The binder, a 63-residue minibinder with two helices, covers a loop-rich surface of a Sphingobacterium protein annotated as containing a type I restriction enzyme R protein N-terminal domain. This surface joins the target's N-terminal segment to a largely nonpolar patch, with charged residues at its edges. All structures and binding outcomes here come from computer prediction, and none has been measured experimentally.

Target sequence: MFRPVPLNLPPFPAKISKKQDQYFIFDELRKKHLLLTPEEWVRQHWVSHLNKHYQYPMALMKIEGGLSLNSLQKRSDLVVYDREGSRVLLAEFKAPSVKITEKTFEQIANYNSIYKIPLLLVSNGIEHYYCRIDFEEEKFTFITELPSFGQENFGY

Starting binder sequence: MTEEELERLYAILQEQYAEVKRKILEAAENGASAEEMKRLLNEKKQIVDAMAEVYKKLWELSQ

Backbone model:
């Protein structure tokens, strides 16, 4: 029986199943069970937290890296859209044992130069970092909290 | 350490993390010296490193 290992995030009622000595967690976005890894545990907590605390609609959340046809190694980035179809949040999740460093943000910013997503979230479930990007002034600002969905200056 | 002992240690570390984060925010708002901020950031780093080690053990036991 899987015993939940707590994160620095609110718990949520995860749907967990077991097959042949492996645990699987239900992914509400893709509507299927995925292998339960430390990173997937973090991601599913954030999907719930973004929805319940920050009021981001799950219907506007999408796992983008799993759909890329141009990459041999896929990243499972979470992207949130606004109601006009623009990407407003890019989130990258790490296992809790993975340290988040300044280089983490440089790599994400280089990747994001194509998609120009104004908000970044990086979390390993223990520490959470938020960054606002102003592409006109080409600067990054670390912020202490994400804006709620639809808040003034949301995504911009 | 037993699973129960690791769970208790992890919960203590979570409380210590919340406290040091609160202190860092207060220090930033109150214009604390660079020396005091460095001390707080180092304390946070030590707590996070300990949490990562305990988390790994708890995850192994959860499987």
């Amino acid at each position: 029986m899987f015993r939940p290992v707590p994160l620095n995030l609110p718990p949520f009622p995860a749907k967990i199943s077991k097959k042949q000595d492996q645990y699987f967690i239900f992914d509400e976005l893709r509507k299927k069970h995925l292998l339960l890894t430390p990173e997937e545990w973090v991601r599913q907590h954030w999907v719930s937290h973004l929805n319940k605390h920050y009021q981001y609609p799950m219907a506007l959340m999408k796992i983008e890296g799993g759909l890329s046809l141009n990459s041999l190694q896929k990243r499972s980035d979470l992207v949130v859209y606004d109601r006009e179809g623009s990407r407003v949040l890019l989130a990258e999740f790490k296992a809790p044992s993975v340290k988040i460093t300044e280089k983490t943000f440089e790599q994400i910013a280089n990747y994001n130069s194509i998609y120009k997503i104004p908000l970044l979230l990086v979390s390993n479930g223990i520490e959470h970092y938020y960054c606002r990007i102003d592409f006109e002034e080409e600067k990054f600002t670390f912020i202490t909290e994400l804006p709620s969905f639809g808040q003034e200056n949301f995504g911009y | 350490m037993t699973e129960e002992e690791l769970e208790r240690l992890y919960a203590i570390l979570q409380e210590q993390y919340a406290e040091v984060k609160r202190k860092i925010l207060e220090a930033a708002e109150n214009g604390a010296s660079a020396e005091e901020m460095k001390r707080l950031l180092n304390e946070k780093k030590q707590i996070v490193d300990a949490m990562a080690e305990v988390y790994k053990k708890l995850w192994e036991l959860s499987q």

The binder's first helix meets target Arg3, Pro6, Leu7, Asn8 and Glu127. Its second runs from target Lys99, Ile126 and Glu127 to the nonpolar patch around Phe2, Val5 and Pro38. Every swap is in the binder and is made on the baseline, the best design so far.

## Trial 1

Asn30→Arg/Tyr55→Trp is favored by the calculation and becomes the baseline. Tyr55, in the second helix, lies against target Val5, Leu7 and Pro96. Tryptophan keeps these contacts, reaches target Pro38 and hydrogen-bonds to the backbone of Pro6. Its larger ring and NH donor appear to suit a nonpolar site edged by exposed backbone. Position 30 has no persistent target contact before or after, so Trp55 is the likelier contributor, although it is not tested alone.

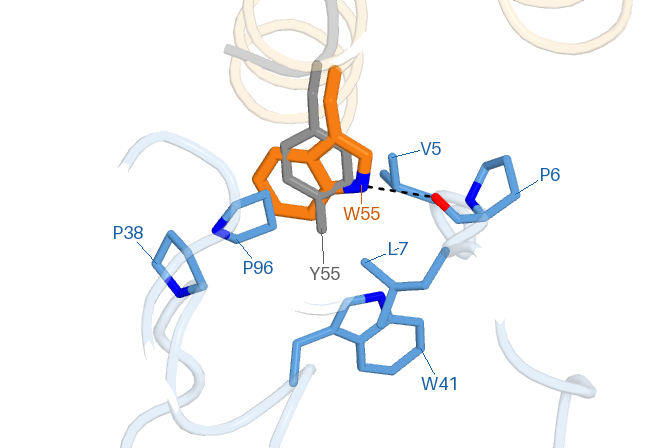
Tyr55→Trp beside target Val5, Pro6, Leu7, Pro38 and Pro96, with the old side chain gray, the new one orange and target residues blue. Throughout, dashed lines are the polar contacts of just the one model drawn; some don't hold up in repeat predictions, and the text doesn't count them.

## Trial 2

Met51→Arg/Trp55→Gly is strongly disfavored, and the baseline stands. The variant has no reliable placement, so only its former contacts can guide interpretation. Arginine brings charge where Met51 rested on nonpolar target Ile126, while glycine removes the Trp55 ring and tends to destabilize helices. Either could be responsible.

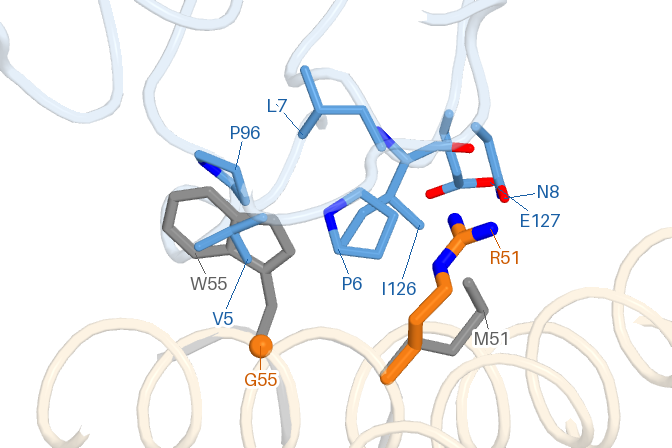
Met51→Arg/Trp55→Gly overlaid on the earlier pose, near target Val5, Leu7, Pro96 and Ile126.

## Trial 3

With Val48→Lys/Ser62→Thr, predicted affinity falls sharply and the pair is dropped. Val48 had packed against target Glu127, and Ser62 against target Phe2. Lysine might seem a natural partner for glutamate, yet no dependable pose emerges. Binder Lys44 already pairs with Glu127, so another long cation may crowd the site, though an effect of Thr62 cannot be excluded.

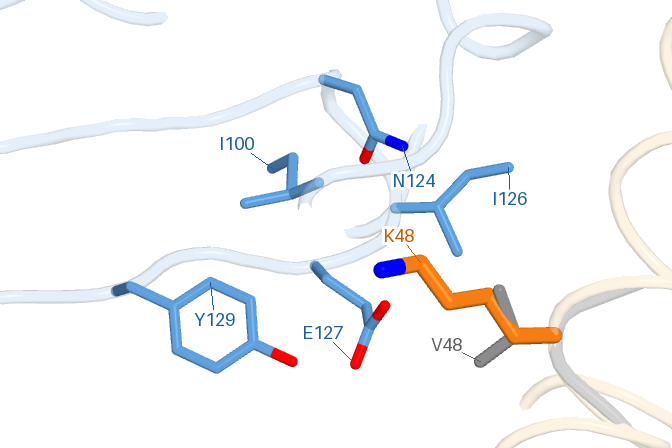
Val48→Lys overlaid on the earlier pose, near target Ile126, Glu127 and Tyr129.

## Trial 4

Tyr17→Arg/Trp55→Met is predicted to be highly damaging and is not kept. The binder's position becomes uncertain. Tyr17, in the first helix, loses the ring that lay against target Glu127, and methionine offers neither the flat face of Trp55 nor its hydrogen-bond donor.

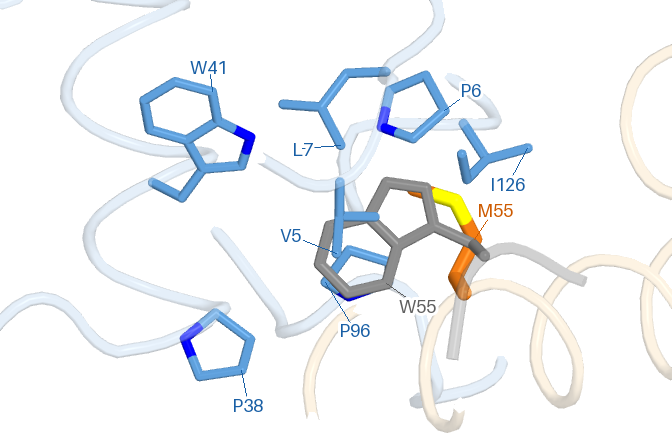
Trp55→Met among target Val5, Pro6, Leu7, Pro38 and Pro96.

## Trial 5

The calculation disfavors Leu25→Tyr/Ser62→Asp, leaving the baseline unchanged. Position 25 stays clear of lasting target contact. Near the end of the second helix, Asp62 touches target Arg3 instead of Phe2, without forming a salt bridge, and binder Trp55 gains contact with target Trp41. Losing the Phe2 contact may outweigh these additions.

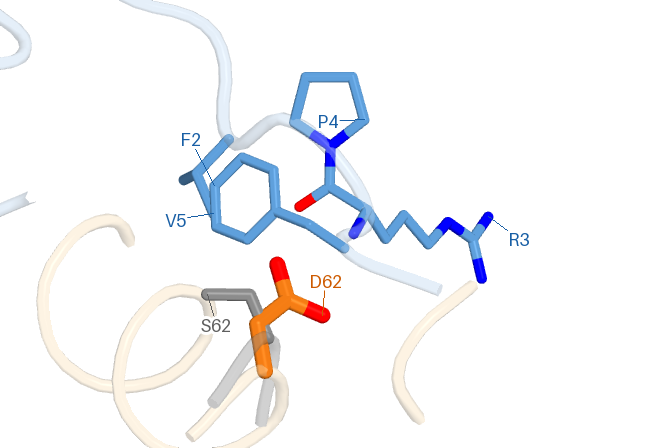
Ser62→Asp beside target Phe2, Arg3, Pro4 and Val5.

## Trial 6

Glu3→Lys/Tyr10→Asn is expected to reduce affinity and is set aside. In the first helix, the salt bridge from Glu3 to target Arg3 gives way to neighboring positive charges. The small Asn10 only grazes target Pro6, which tyrosine had covered, and binder Gln14 loses its hydrogen bond to target Asn8. Trp55 again reaches target Trp41, apparently without compensating.

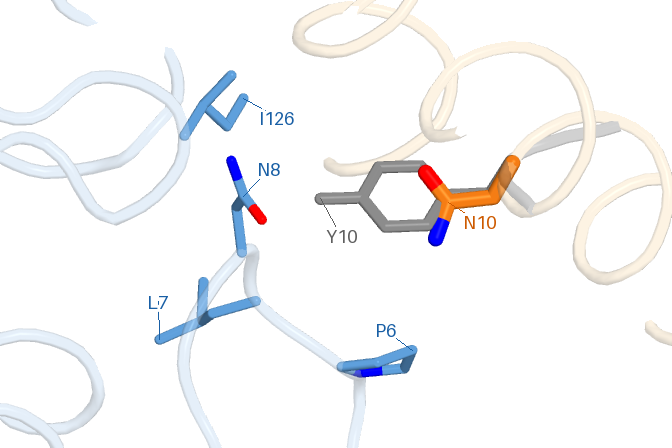
Tyr10→Asn near target Pro6, Leu7 and Asn8.

## Trial 7

The modelled interface deteriorates markedly with Gln14→Tyr/Val48→Asn, and neither swap is retained. Tyr14 still hydrogen-bonds to target Asn8 and now packs against it, but lacks glutamine's bond to the target Leu7 backbone. Asn48 keeps contact with target Glu127 and adds a hydrogen bond. The lost backbone bond and the cost of burying a polar amide may both matter, but the contacts do not fully explain so large a decline.

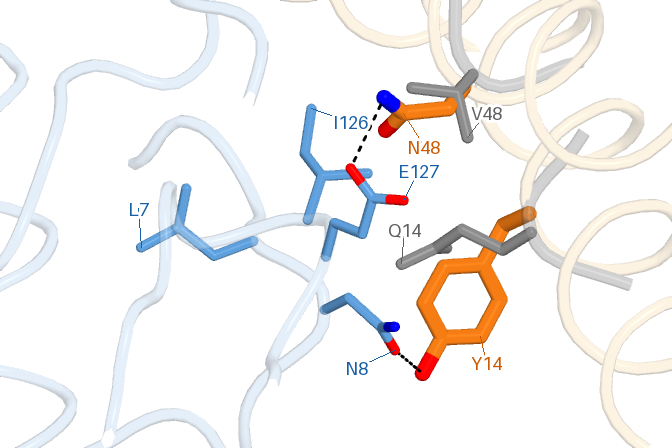
Gln14→Tyr/Val48→Asn beside target Leu7, Asn8, Ile126 and Glu127.

## Trial 8

For Asp49→Gln/Trp55→Met, predicted affinity drops steeply, so the baseline remains. No trustworthy pose is found. Glutamine removes the charge that paired Asp49 with target Lys99. Because Met55 also accompanies the decline in trial 4, the value of that salt bridge remains unresolved.

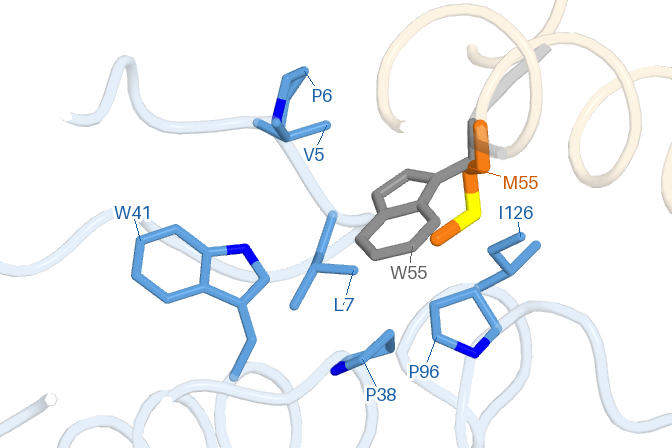
Trp55→Met overlaid on the earlier pose, among target Val5, Leu7, Pro38 and Pro96.

## Trial 9

Met51→Leu/Leu58→Phe is predicted to be damaging and is discarded. Leu51 preserves the contact with target Ile126. Phe58 packs against target Val5 and Pro6, whereas leucine only brushed Val5. Across the interface, however, binder Gln14 loses its bond to target Asn8, suggesting that the altered packing shifts the binder slightly.

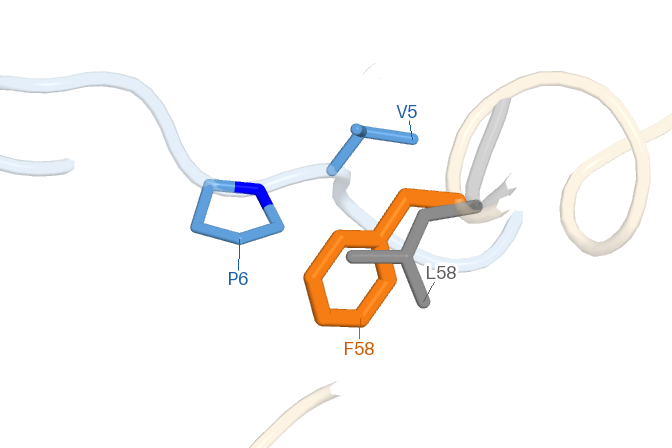
Leu58→Phe beside target Val5 and Pro6.

## Trial 10

The calculation strongly disfavors Val48→Met/Trp55→Tyr, which is not adopted. The variant cannot be placed with confidence. Returning to tyrosine presumably gives up the contacts gained in trial 1, but the starting design docks with Tyr55. The longer Met48 may therefore also fit poorly against target Glu127.

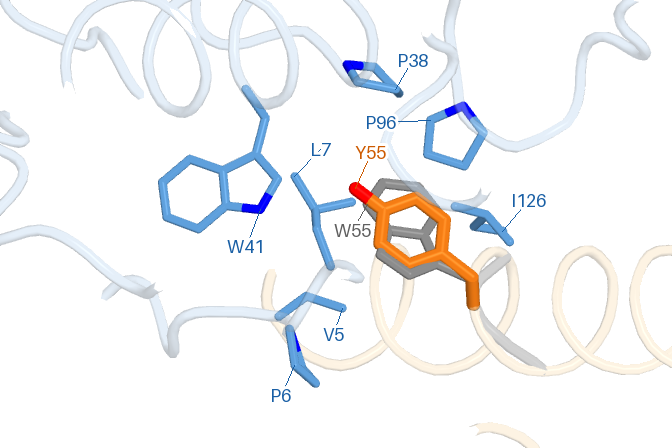
Trp55→Tyr overlaid on the earlier pose, among target Val5, Pro6, Leu7, Pro38 and Pro96.

## Trial 11

Val48→His/Trp55→Ser is expected to reduce affinity greatly, and the baseline holds. The docking is again unresolved. Histidine puts a polar ring where compact valine met target Glu127, and serine is probably too small to cover the nonpolar site that Trp55 occupies.

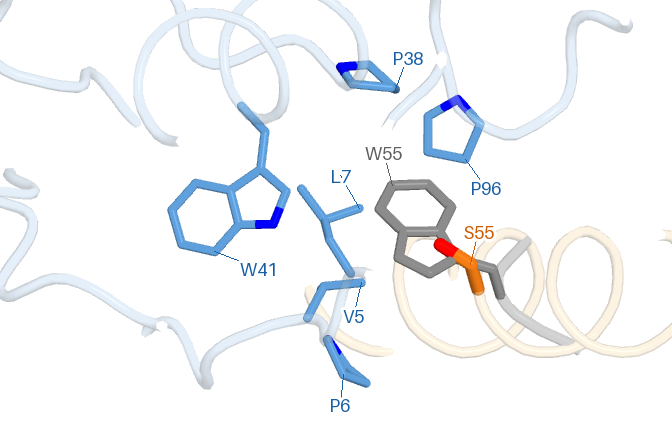
Trp55→Ser among target Val5, Leu7, Pro38 and Pro96.

## Trial 12

Trp55→Leu/Gln63→Trp is predicted to be severely damaging and is not carried forward. It yields no reliable pose. The terminal Gln63 only skimmed target Phe2 and Tyr23, and a ring placed there does not rescue the design. Leu55 is nonpolar but lacks tryptophan's reach and donor, suggesting that hydrophobicity alone is insufficient.

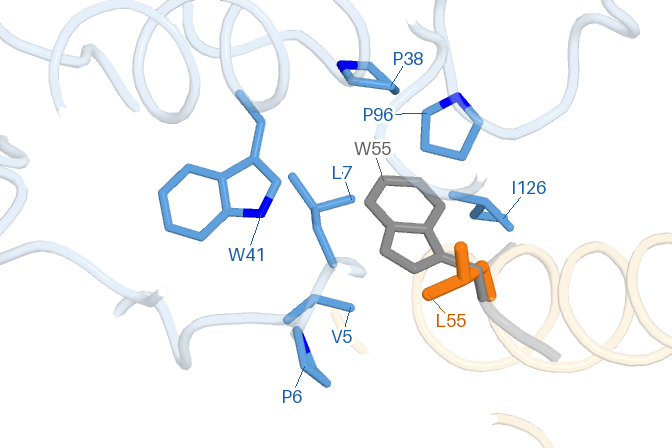
Trp55→Leu overlaid on the earlier pose, among target Val5, Pro6, Leu7, Pro38 and Pro96.

## Trial 13

With Lys45→Met/Lys56→Asp, the modelled interface improves, and this design becomes the baseline. Both positions lie in the second helix. Lys45 had sat near the like-charged target Lys99, and Met45 removes that repulsion without making a lasting contact. Asp56 lightly touches target Ser97, where lysine had no stable partner, and binder Tyr17 gains a hydrogen bond to target Glu127. Less positive charge near Lys99 is a plausible explanation, though the swaps cannot be credited separately.

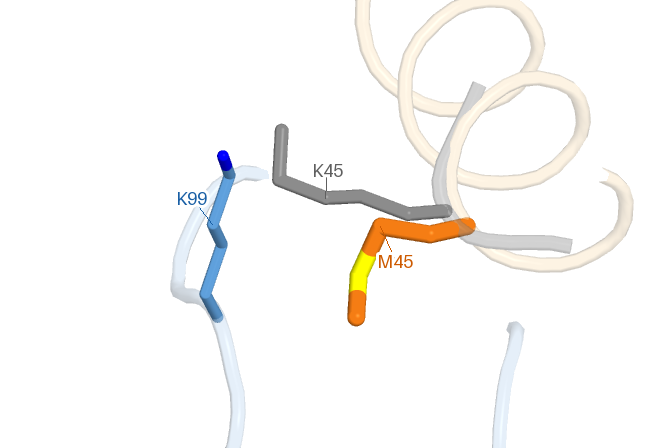
Lys45→Met beside target Lys99.

## Trial 14

Predicted affinity falls substantially with Asp56→Asn/Trp59→Ile, and the new baseline stays. No convincing pose remains. Asp56 had only slight contact with target Ser97, whereas Trp59 spanned target Phe2, Val5, Leu36, Thr37, Pro38 and Trp41. The small, branched isoleucine is unlikely to fill that space, making it the more probable cause.

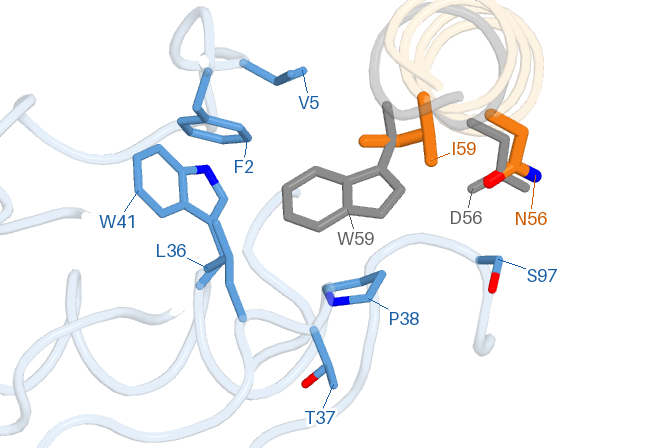
Asp56→Asn/Trp59→Ile overlaid on the earlier pose, near target Phe2, Val5, Pro38, Trp41 and Ser97.

## Trial 15

Val48→Asn/Met51→Asn is heavily disfavored by the calculation and is dropped. Asn48 again hydrogen-bonds to target Glu127, but Asn51 scarcely reaches target Ile126, and binder Gln14 loses its bond to the target Leu7 backbone. As in trial 7, an added polar contact seems a poor exchange for nonpolar packing and that backbone bond.

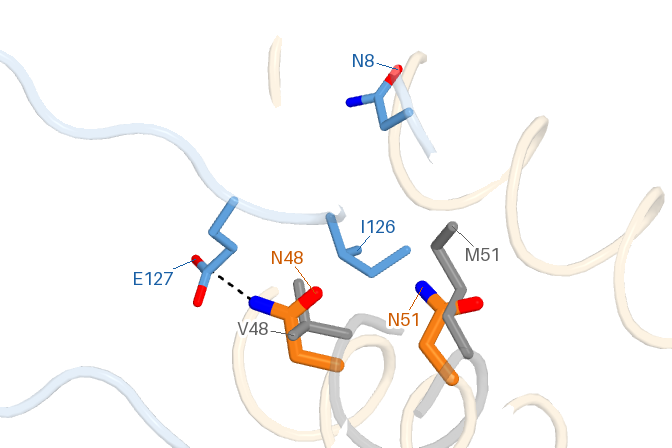
Val48→Asn/Met51→Asn beside target Asn8, Ile126 and Glu127.

## Trial 16

Trp55→Tyr/Asp56→Glu is expected to reduce affinity, so the baseline is retained. The longer Glu56 packs against and hydrogen-bonds to target Ser97, and binder Lys44 gains a bond to target Tyr129. Tyr55, however, loses the contact with target Pro38 and the bond to the Pro6 backbone. This mirrors trial 1 and supports a preference for tryptophan.

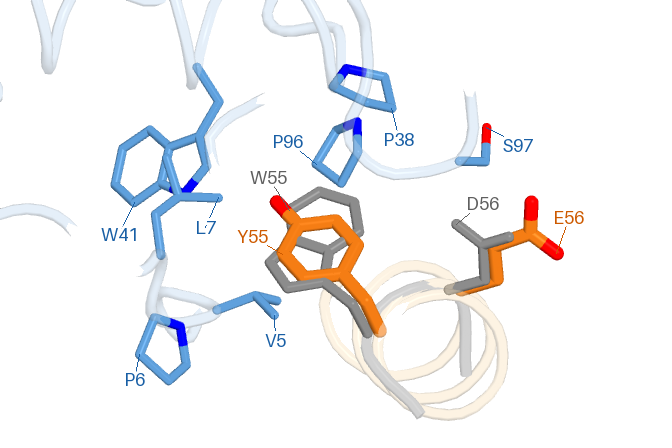
Trp55→Tyr/Asp56→Glu beside target Val5, Pro6, Pro38, Pro96 and Ser97.

## Final design

The best design comes from trial 13 and carries Asn30→Arg/Lys45→Met/Tyr55→Trp/Lys56→Asp. The calculation favors it strongly over the start and places it on the target with confidence.

Final binder sequence: MTEEELERLYAILQEQYAEVKRKILEAAERGASAEEMKRLLNEKMQIVDAMAEVWDKLWELSQ

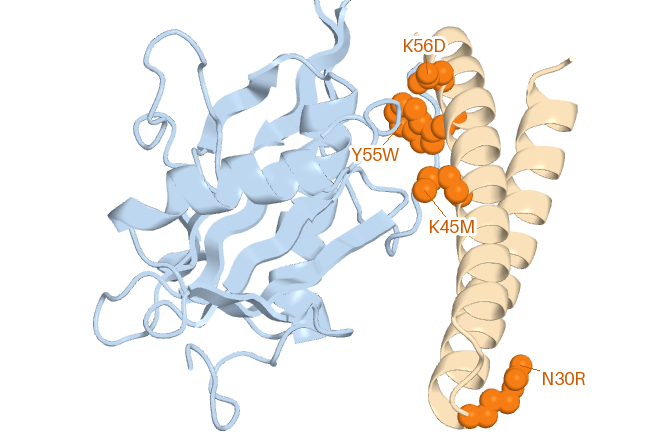
The final complex, with the target pale blue, the binder pale orange and side chains that differ from the start as orange spheres.

## What the target asks of a binder

The predictions favor tryptophans at binder positions 55 and 59. Trp55 covers target Val5, Leu7, Pro38 and Pro96 and bonds to the Pro6 backbone, while Trp59 spans the patch from Phe2 to Trp41. Nearby, they favor compact Val48 against target Glu127, nonpolar Met51 against Ile126 and Ser62 against Phe2. Along the first helix, Tyr10 covers target Pro6, Gln14 bonds to Leu7 and Asn8, and Tyr17 meets Glu127.

At the edges, the favored design pairs charges: binder Glu3 and Glu7 with target Arg3, Lys44 with target Glu127, and Asp49 with target Lys99. The predictions argue against positive charge facing target Arg3 or Lys99, smaller side chains at 55 or 59, and longer or polar ones at 48. Added contacts tend not to help when established ones are lost. Because every trial pairs two swaps, these preferences remain inferences, best supported at position 55.